Designing a nanobody against the hydrogenase maturation protease of Ammonifex

Target sequence: MAKEAAVIGIGDLFRRDAGLGSWAVDFLSQEELSAHVELVDLGTGIGNLDTYLHRHKYLLLVQAWPKGNSPGRICRLGPEGVARLLAGKEIRFASFCFSPFSLFQDTLAYLRTMYRLGIVRGRVSLVGVEPKDLSPGMGLSLPVQRALRRLLRLIHRDLEERGFLPPKSSVVVPLRSYCFGRFGHRI

Starting nanobody (numbered sequentially, like the target): QVQLQESGGGLVQAGGSLRLSCTASGRPISRYTIGWFRQAPGKDREFVAAINSGDGSTDNAGSVKGRFTISRDNAKNTVYLQMNSLKPEDTAVYYCAASRINGTRFSGLYRYWGQGTQVTVSS

Modelled complex:
């Protein structure tokens, strides 16, 4: 059965906090949410996003979002905010600082191209966490780990309010140690 | 919850073919993305191919594209890896693994693993 919504993690698991999107989707996969929405890990393969833009009525993209704010700060753009961003209009997010080398900029460039081609239909949201550490290595920094619970609750609420989840859905967030216990073993 | 068992490994000559099976018990295999990974002696485990839950879309590593085909039989609760044009460098222990996440090639996001089956390709 085709699912109407997808939660799509975008990130680089080998660059510390840049792996946030993949880890967020991993946490969500342990919950009943996975029965109602499609969970996707794109990693750094942003070009594959096209498949999901055509398949689902709603996409929620999850990614580390380096804006120059305090690490662990959660930011969200709903579909109208995303549409304004992709159309080149100003966004009222003072203190936004887009790193020219961030995977987030690559995501925006790709989405902007898809928007201009008429493929993005204004049903895409972006949500993310301000990273602390983007150096080579695996694992999330403490501020980003602490933000995960709030991020997952925000994702649940967003999907529930849009009717993609039953009203009784709840987030069961494993302790940080569970995240590391499934991370970084043999590849 | 889901339990996976690989079968079909063995010794085959270069240029030959082999079909691996990954049979699930406990849960319908169609609920999961099923990935095949392999590990040669002294090397890191690497992604081979995956079939996503739901629509059954597939993803193949570049080193096996065109030679390996992954498929699913929901009635038998089994995912297959058809391996054609085998080369000595395909020699490895092959593992199937399951995830509720579509699209991932990272072994750390697969939660359920089989025990592995040896494939040996002789020259």
């Amino acid at each position: 059965m085709a699912k109407e919504a997808a939660v799509i993690g975008i990130g680089d698991l080998f660059r510390r906090d840049a792996g946030l999107g993949s880890w967020a989707v991993d946490f969500l996969s342990q919950e009943e949410l996975s029965a109602h929405v499609e969970l996707v890990d794109l990693g750094t393969g942003i070009g594959n996003l096209d498949t999901y833009l055509h398949r689902h009525k709603y996409l929620l993209l999850v990614q580390a979002w380096p804006k120059g704010n305090s690490p662990g700060r959660i930011c969200r753009l709903g579909p109208e905010g995303v549409a304004r961003l992709l159309a080149g209009k100003e966004i009222r997010f003072a203190s936004f600082c887009f790193s020219p080398f961030s995977l987030f900029q690559d995501t925006l460039a790709y989405l902007r191209t898809m928007y201009r081609l008429g493929i993005v239909r204004g049903r895409v949201s972006l949500v993310g966490v301000e990273p602390k550490d983007l150096s080579p290595g695996m694992g999330l920094s403490l501020p980003v780990q602490r933000a995960l619970r709030r991020l997952l609750r925000l994702i649940h609420r967003d999907l529930e309010e849009r009717g993609f989840l039953p009203p009784k859905s709840s987030v069961v967030v494993p302790l940080r140690s569970y995240c590391f216990g499934r991370f970084g073993h043999r590849i | 919850q889901v339990q996976l068992q690989e079968s079909g490994g063995g010794l085959v000559q270069a240029g030959g073919s082999l079909r691996l099976s990954c049979t699930a018990s406990g849960r319908p295999i169609s609920r999961y993305t099923i990935g095949w990974f392999r590990q040669a002696p002294g090397k890191d485990r690497e992604f081979v191919a995956a079939i996503n839950s739901g629509d059954g879309s597939t993803d193949n590593a570049g080193s096996v594209k065109g030679r390996f085909t992954i498929s699913r039989d929901n009635a038998k609760n089994t995912v297959y890896l058809q391996m054609n044009s085998l080369k000595p460098e395909d020699t490895a222990v092959y593992y199937c693994a399951a995830s509720r996440i579509n699209g991932t090639r990272f072994s750390g996001l697969y939660r359920y693993w089989g025990q592995g089956t040896q494939v040996t390709v002789s020259s």

All structures and outcomes here are model predictions, and none has been checked by experiment.

1. Problem: The first parent sequence is the starting nanobody. How does it respond to S57M in CDR2 with F106W/R111S in CDR3? Solution: The variant ranks worse and is set aside. Binder M57 gains a contact with target T51, and W106 keeps target L13 and M138 while trading F14 for W23. S111, however, gives up arginine's salt bridge to target D26 and its packing on Q30, a loss that may outweigh the new contacts.

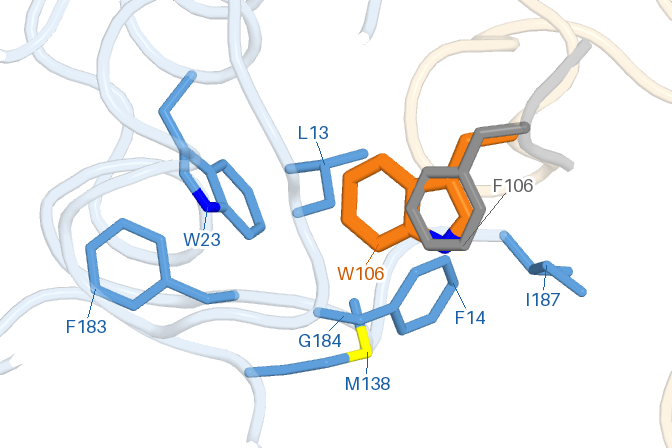
F106W near target L13, F14, W23 and M138, with the old side chain gray, the new one orange and target residues blue. Here and below, any dashes link polar atoms that lie close in one sampled model; only those that persist from model to model count as bonds in the text.

2. Problem: What follows from I101T/Y110R/R111V, all in CDR3? Solution: Computed binding drops sharply, and the parent sequence stays. Binder I101 had packed against target V25, D26, S29, V40 and D41. In the variant the nanobody sits differently: T101 makes a backbone hydrogen bond with target G45, V111 lies on L13 and M138, and R110 finds no steady partner. Losing both the isoleucine's packing and the R111 salt bridge probably undermines the original placement.

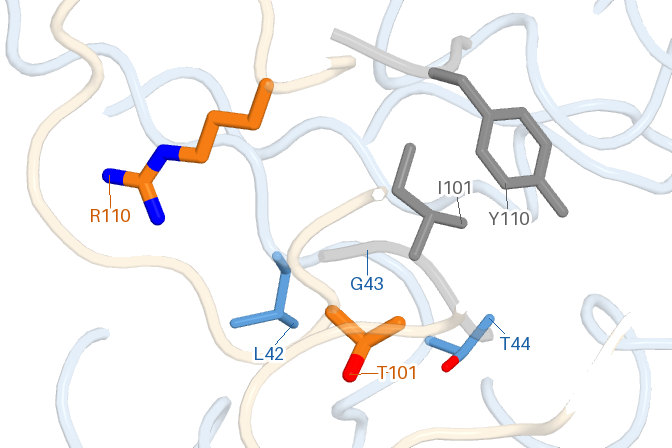
I101T/Y110R by target L42, G43 and T44, with the old binder overlaid on the new pose.

3. Problem: How does the CDR3 set F106T/G108E/R111L compare with the parent sequence? Solution: It ranks far worse and is dropped. No reliable complex is predicted, so only the old contacts offer clues. The replacements remove the binder's aromatic ring from target L13, F14 and M138 and its positive charge from beside target D26, and either could matter.

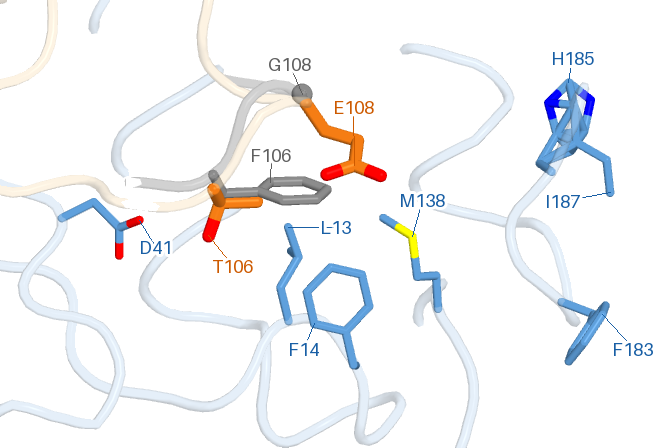
F106T/G108E with target L13, F14, D41 and M138.

4. Problem: What does R100K do on its own in CDR3? Solution: It is predicted to be neutral, so the parent sequence is unchanged. Binder R100 rests on target S29, whereas lysine only grazes S29, S34 and L39. The charge is preserved, and the arginine's packing apparently adds little.

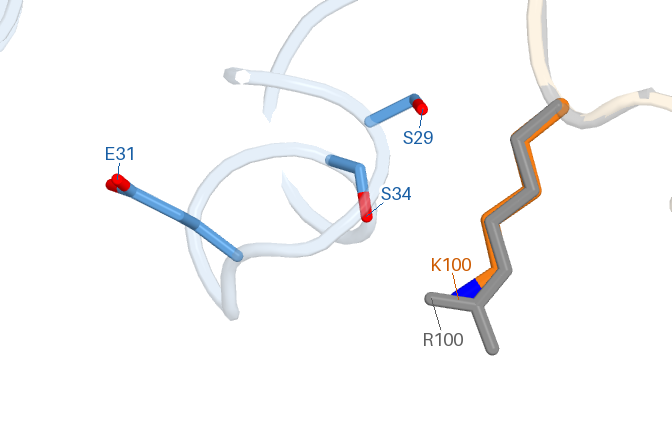
R100K beside target S29, E31 and S34.

5. Problem: What happens when D55G in CDR2 accompanies L109R/R111S in CDR3? Solution: A much weaker binder is expected, and it is not kept. Binder R109 replaces leucine at target D26 and D41, forming salt bridges to both and a hydrogen bond to S22. Yet G55 loses the salt bridge to target R55, and S111 loses the one to D26. Binder T104 also lets go of target D41, and F106 of M138. New charge pairs need not make up for the contacts lost around them.

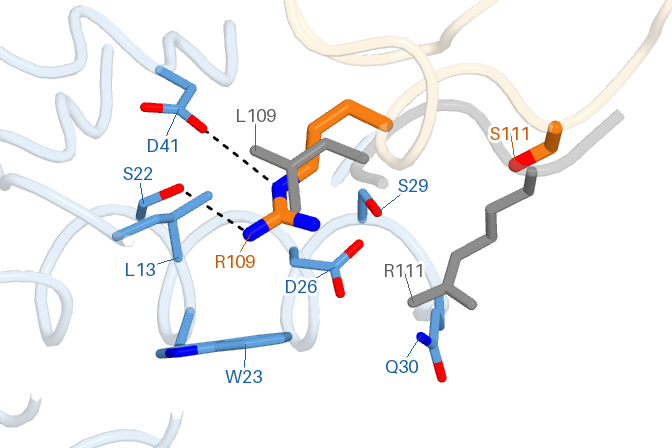
L109R/R111S among target S22, D26, Q30 and D41.

6. Problem: Where does D55N/T104V/F106L, spanning CDR2 and CDR3, rank? Solution: It falls far below the parent sequence, which is retained. Valine lacks the hydroxyl of binder T104, and the hydrogen bond to target D41 disappears. L106 only brushes target L13 and F14, and uncharged N55 cannot form a salt bridge with target R55. These similar-looking replacements all loosen contacts, and a new salt bridge from binder R100 to target E32 does not compensate.

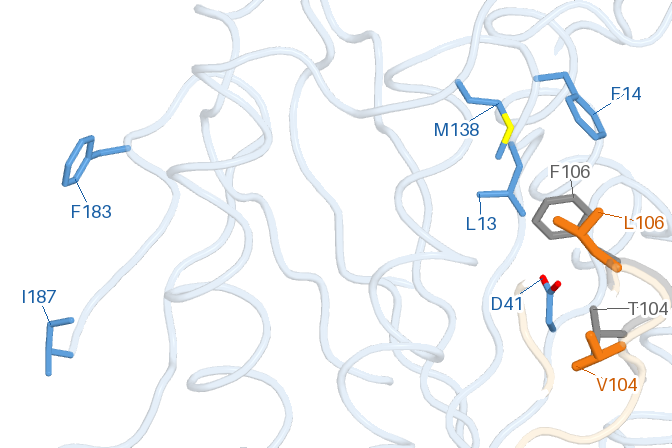
F106L/T104V near target L13, F14, D41 and M138.

7. Problem: What is the effect of N102L/F106I/R111Y in CDR3? Solution: The set is predicted to be strongly deleterious and is discarded. The variant has no dependable placement. Binder N102 had hydrogen-bonded to target E38 and paired its backbone with L39 and D41, along a target strand. Leucine has no polar side chain to offer E38, but the simultaneous loss of binder F106 and R111 prevents singling it out.

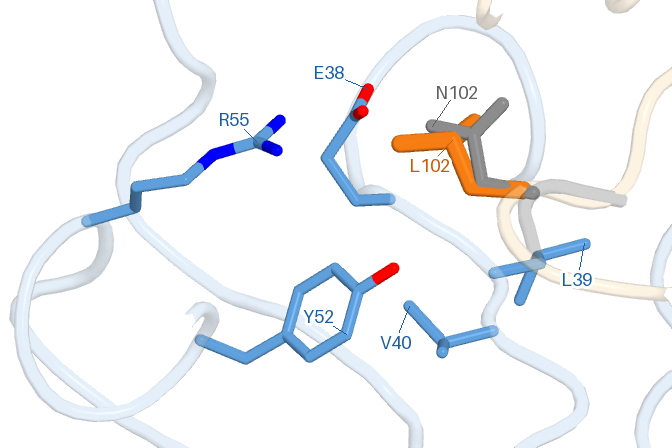
N102L next to target E38, L39, V40 and Y52.

8. Problem: How does the single CDR3 replacement L109D fare? Solution: Computed binding goes down steeply, leaving the parent sequence in place. No convincing complex emerges. Binder L109 had packed on target D26 and D41, so aspartate would remove that packing and put a negative charge beside two others. Repulsion is a likely explanation.

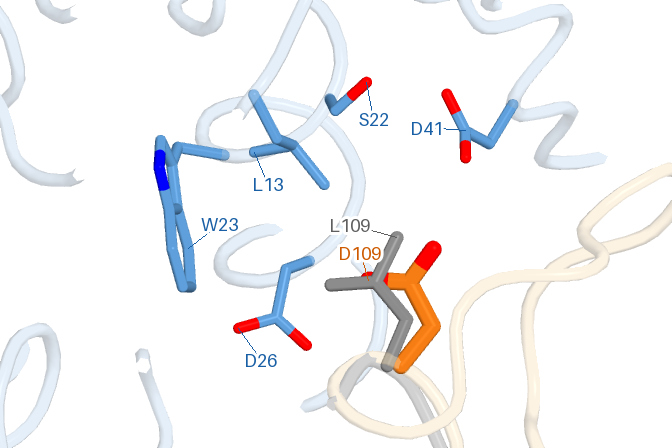
L109D near target S22, D26 and D41, with the variant overlaid on the earlier pose.

9. Problem: What comes of R100K/G108I/L109F in CDR3? Solution: The variant ranks better and becomes the parent sequence. Binder F109 spreads over target L13, S22, W23 and D26, where leucine had met D26 and D41. I108 adds packing on target W23, although binder F106 leaves M138. K100 again makes only glancing contact and was neutral alone, so the gain probably comes from the added nonpolar packing at 108, 109 or both.

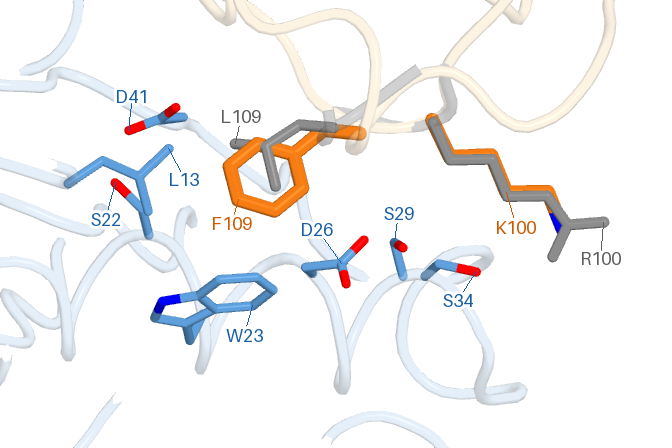
L109F/R100K with target L13, S22, W23, D26 and S29.

10. Problem: How does the parent sequence take D55N in CDR2 with I101Y/F106Y in CDR3? Solution: The result is expected to be a far weaker binder and is not carried forward. It cannot be placed with confidence. Binder I101 had nestled between the target helix bearing V25 and S29 and the strand bearing V40 and D41. Tyrosine may be too bulky there, though the other replacements could contribute.

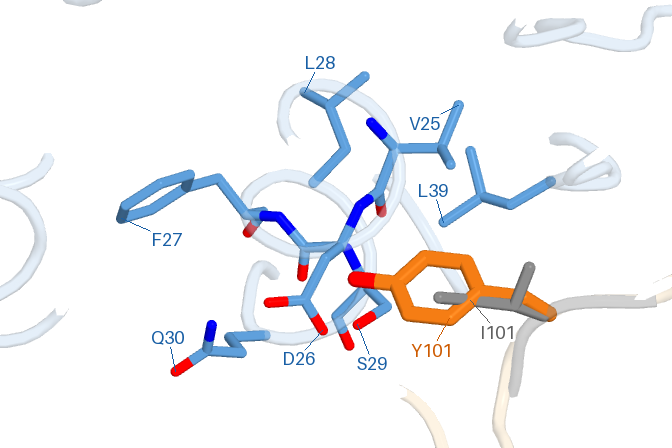
I101Y near target V25, D26, S29 and L39, with the variant overlaid on the earlier pose.

11. Problem: What does D55F/F106Y/R111G, in CDR2 and CDR3, do? Solution: Computed binding goes down, so the parent sequence stands. Binder Y106 keeps target L13 and F14 and adds D41, suggesting that the ring still fits. However, F55 and G111 have no steady contacts, which costs the salt bridges to target R55 and D26, and binder I108 slips off target W23. These losses may account for the decline.

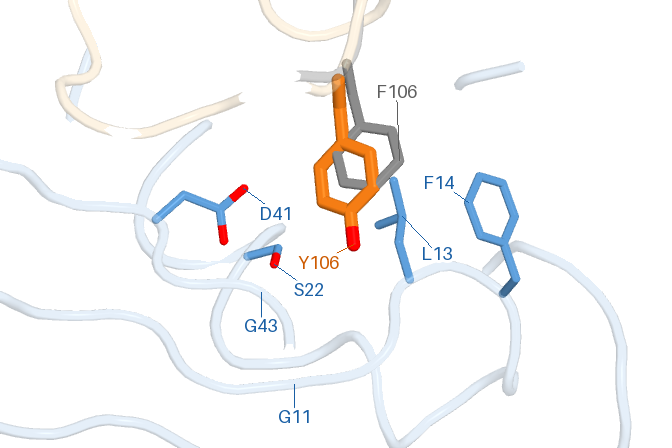
F106Y beside target L13, F14 and D41.

12. Problem: How does N102T alone, in CDR3, change the ranking? Solution: It is predicted to be beneficial and enters the parent sequence. Binder T102 keeps asparagine's hydrogen bond to target E38 and the backbone bonds to L39 and D41, while adding packing on E38, V40 and Y52. Threonine plausibly suits this strand because it offers both a hydroxyl and a methyl group, and its branched shape favors an extended backbone.

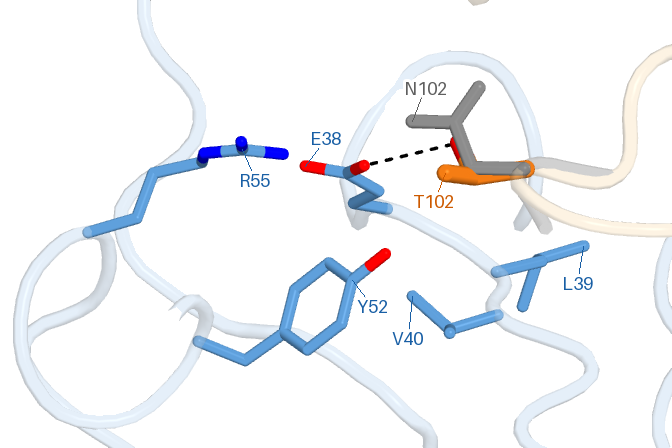
N102T alongside target E38, L39, V40 and Y52.

13. Problem: What is the outcome of P28T in CDR1? Solution: The variant ranks about the same and is not adopted. Neither proline nor threonine at this binder position has a lasting contact with the target, which fits the lack of effect.

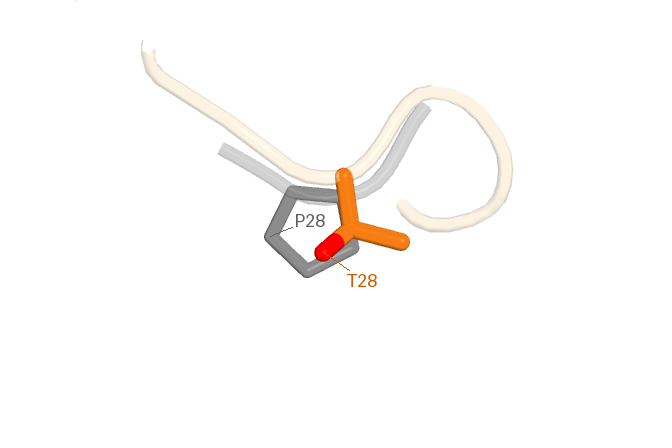
P28T, with no target residue close enough to be drawn.

14. Problem: How does F106H/I108T/F109G in CDR3 compare with the parent sequence? Solution: It ranks far worse and is set aside. Binder H106 holds target L13 but loses F14. T108 and G109 merely skim target D26, abandoning the packing on W23 and, for position 109, on L13 and S22. Binder I101 also shifts from target D26 to L39. Stripping so much nonpolar surface from the loop is the probable cause.

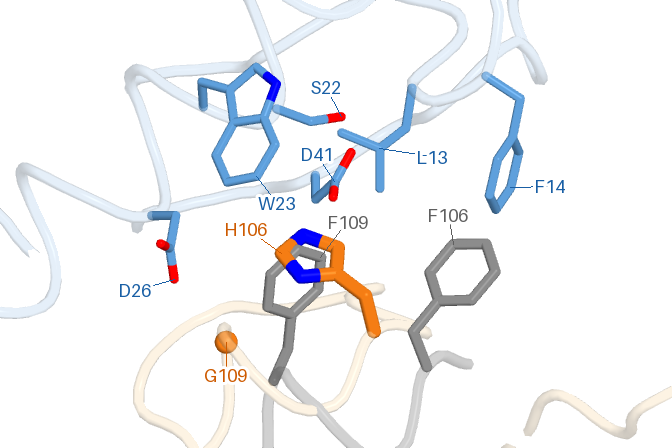
F106H/F109G with target L13, F14, S22, W23 and D26.

15. Problem: What does F109R do by itself in CDR3? Solution: It is predicted to be deleterious, and phenylalanine stays. Binder R109 forms a salt bridge with target D26 and a hydrogen bond to S22, and still packs on W23 and D26. But the contact with target L13 goes, as does that of binder I108 with W23. This site seems to value an aromatic ring above a complementary charge.

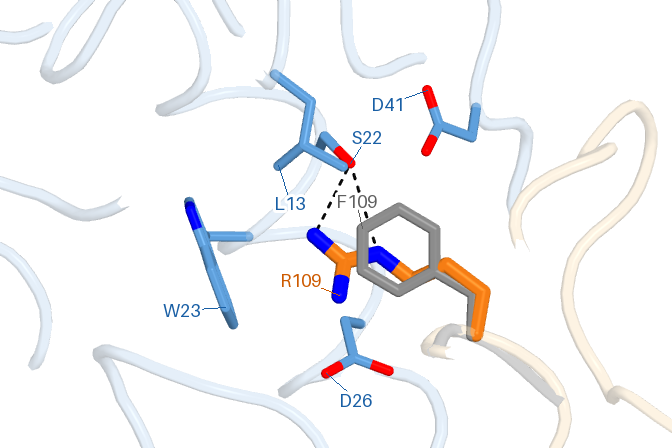
F109R near target L13, S22, W23 and D26, with the old binder overlaid on the new pose.

16. Problem: What results from D55Y in CDR2 with S99T/I108G in CDR3? Solution: A stronger binder is expected, and it becomes the parent sequence. None of the new residues touches the target steadily. Y55 gives up the salt bridge to target R55, and G108 the packing on W23, so neither contact is essential. Elsewhere, binder T104 gains a hydrogen bond to target D41, and F106 trades F14 for M138. The loop may settle better with glycine restored, but the contacts do not show which replacement helps.

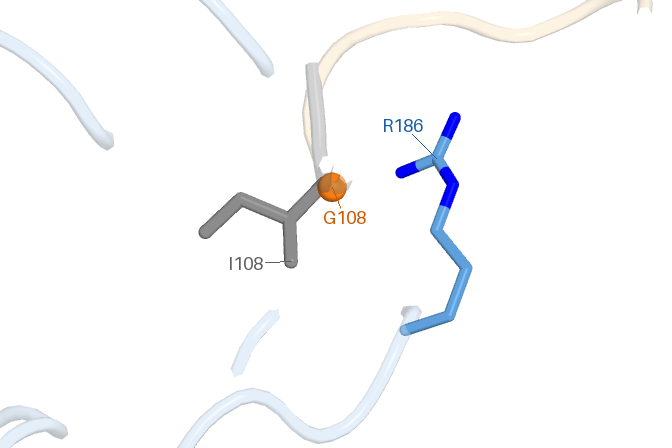
I108G near target R186, with the old binder overlaid on the new pose.

17. Problem: Where does the CDR3 set I101N/T102R/F109R rank? Solution: It lands far below the parent sequence and is dropped. No credible complex is predicted. Polar or charged side chains replace binder I101 at target V25 and S29, T102 at V40 and Y52, and F109 at L13 and W23. F109R was already unfavorable alone, and the others may compound the loss of packing.

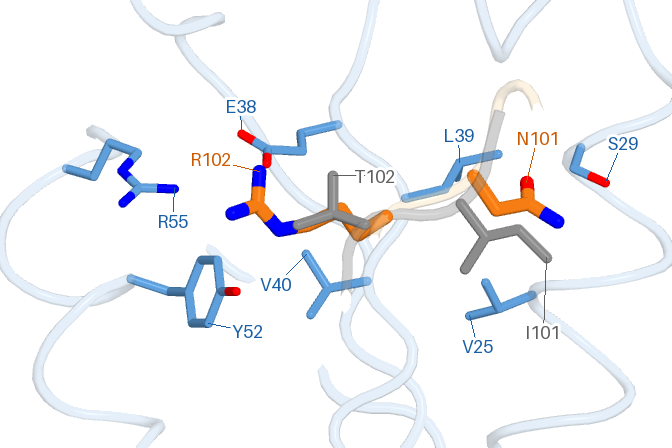
T102R/I101N by target V25, S29, E38, V40 and Y52, with the variant overlaid on the earlier pose.

18. Problem: What is the effect of K100F/T102H/R111K in CDR3? Solution: Computed binding goes down sharply, and the parent sequence is kept. The variant's position on the target is unresolved. Binder K100 had made little contact, but histidine may fit poorly where T102 met target E38, V40 and Y52. Lysine keeps the charge of R111 but may not reproduce its geometry at target D26. Their separate effects are unknown.

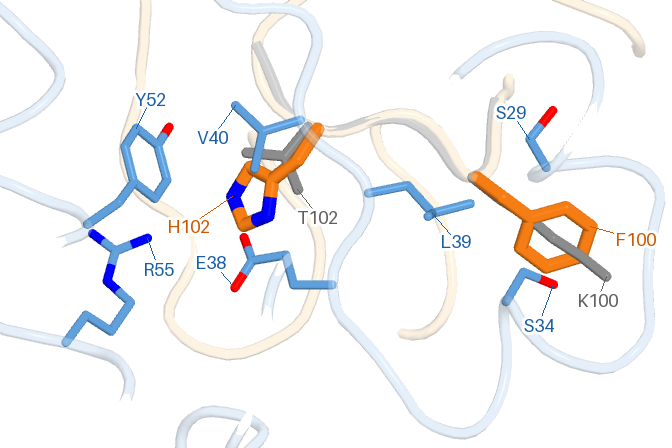
T102H/K100F near target S29, E38, V40 and Y52, with the variant overlaid on the earlier pose.

The best design comes from round 16. It differs from the start by D55Y/S99T/R100K/N102T/L109F, ranks far better and has a confidently predicted interface.

Final sequence: QVQLQESGGGLVQAGGSLRLSCTASGRPISRYTIGWFRQAPGKDREFVAAINSGYGSTDNAGSVKGRFTISRDNAKNTVYLQMNSLKPEDTAVYYCAATKITGTRFSGFYRYWGQGTQVTVSS

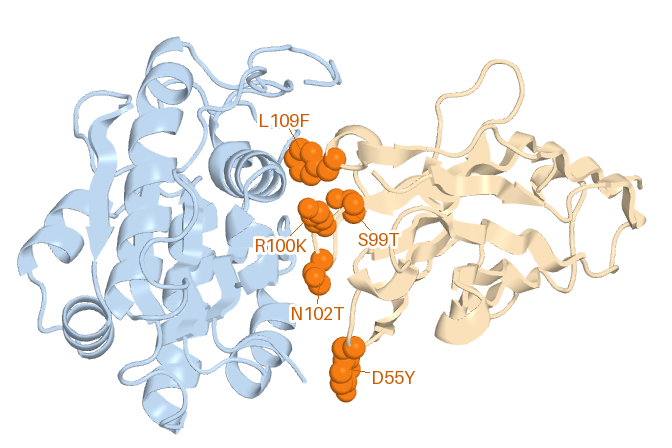
The final complex, with the target pale blue, the binder pale orange and side chains that differ from the start as orange spheres.

The predictions favor a binder whose CDR3 lies along the target's E38–D41 strand and covers the neighboring helix. The clearest preferences, backed by single replacements, are at binder positions 102 and 109. At 102, threonine combines hydrogen bonding to the strand with packing on target V40 and Y52. At 109, phenylalanine covers target L13, S22, W23 and D26, whereas arginine ranks worse and aspartate is strongly disfavored.

The predictions also favor keeping the binder's branched, nonpolar I101 against target V25 and S29, the hydroxyl of T104 at D41, the ring of F106 on L13 and M138, and the salt bridge from R111 to D26. Every variant altering one of these ranks worse, though always with other replacements present, so their individual importance is less certain. Binder positions 28 and 100 accept threonine and lysine respectively, and neither an acid at 55 nor bulk at 108 is required. The changes to avoid are those that put negative charge beside target D26 and D41, trade nonpolar packing for polar contacts, or, more tentatively, crowd binder positions 101 and 102 with larger side chains.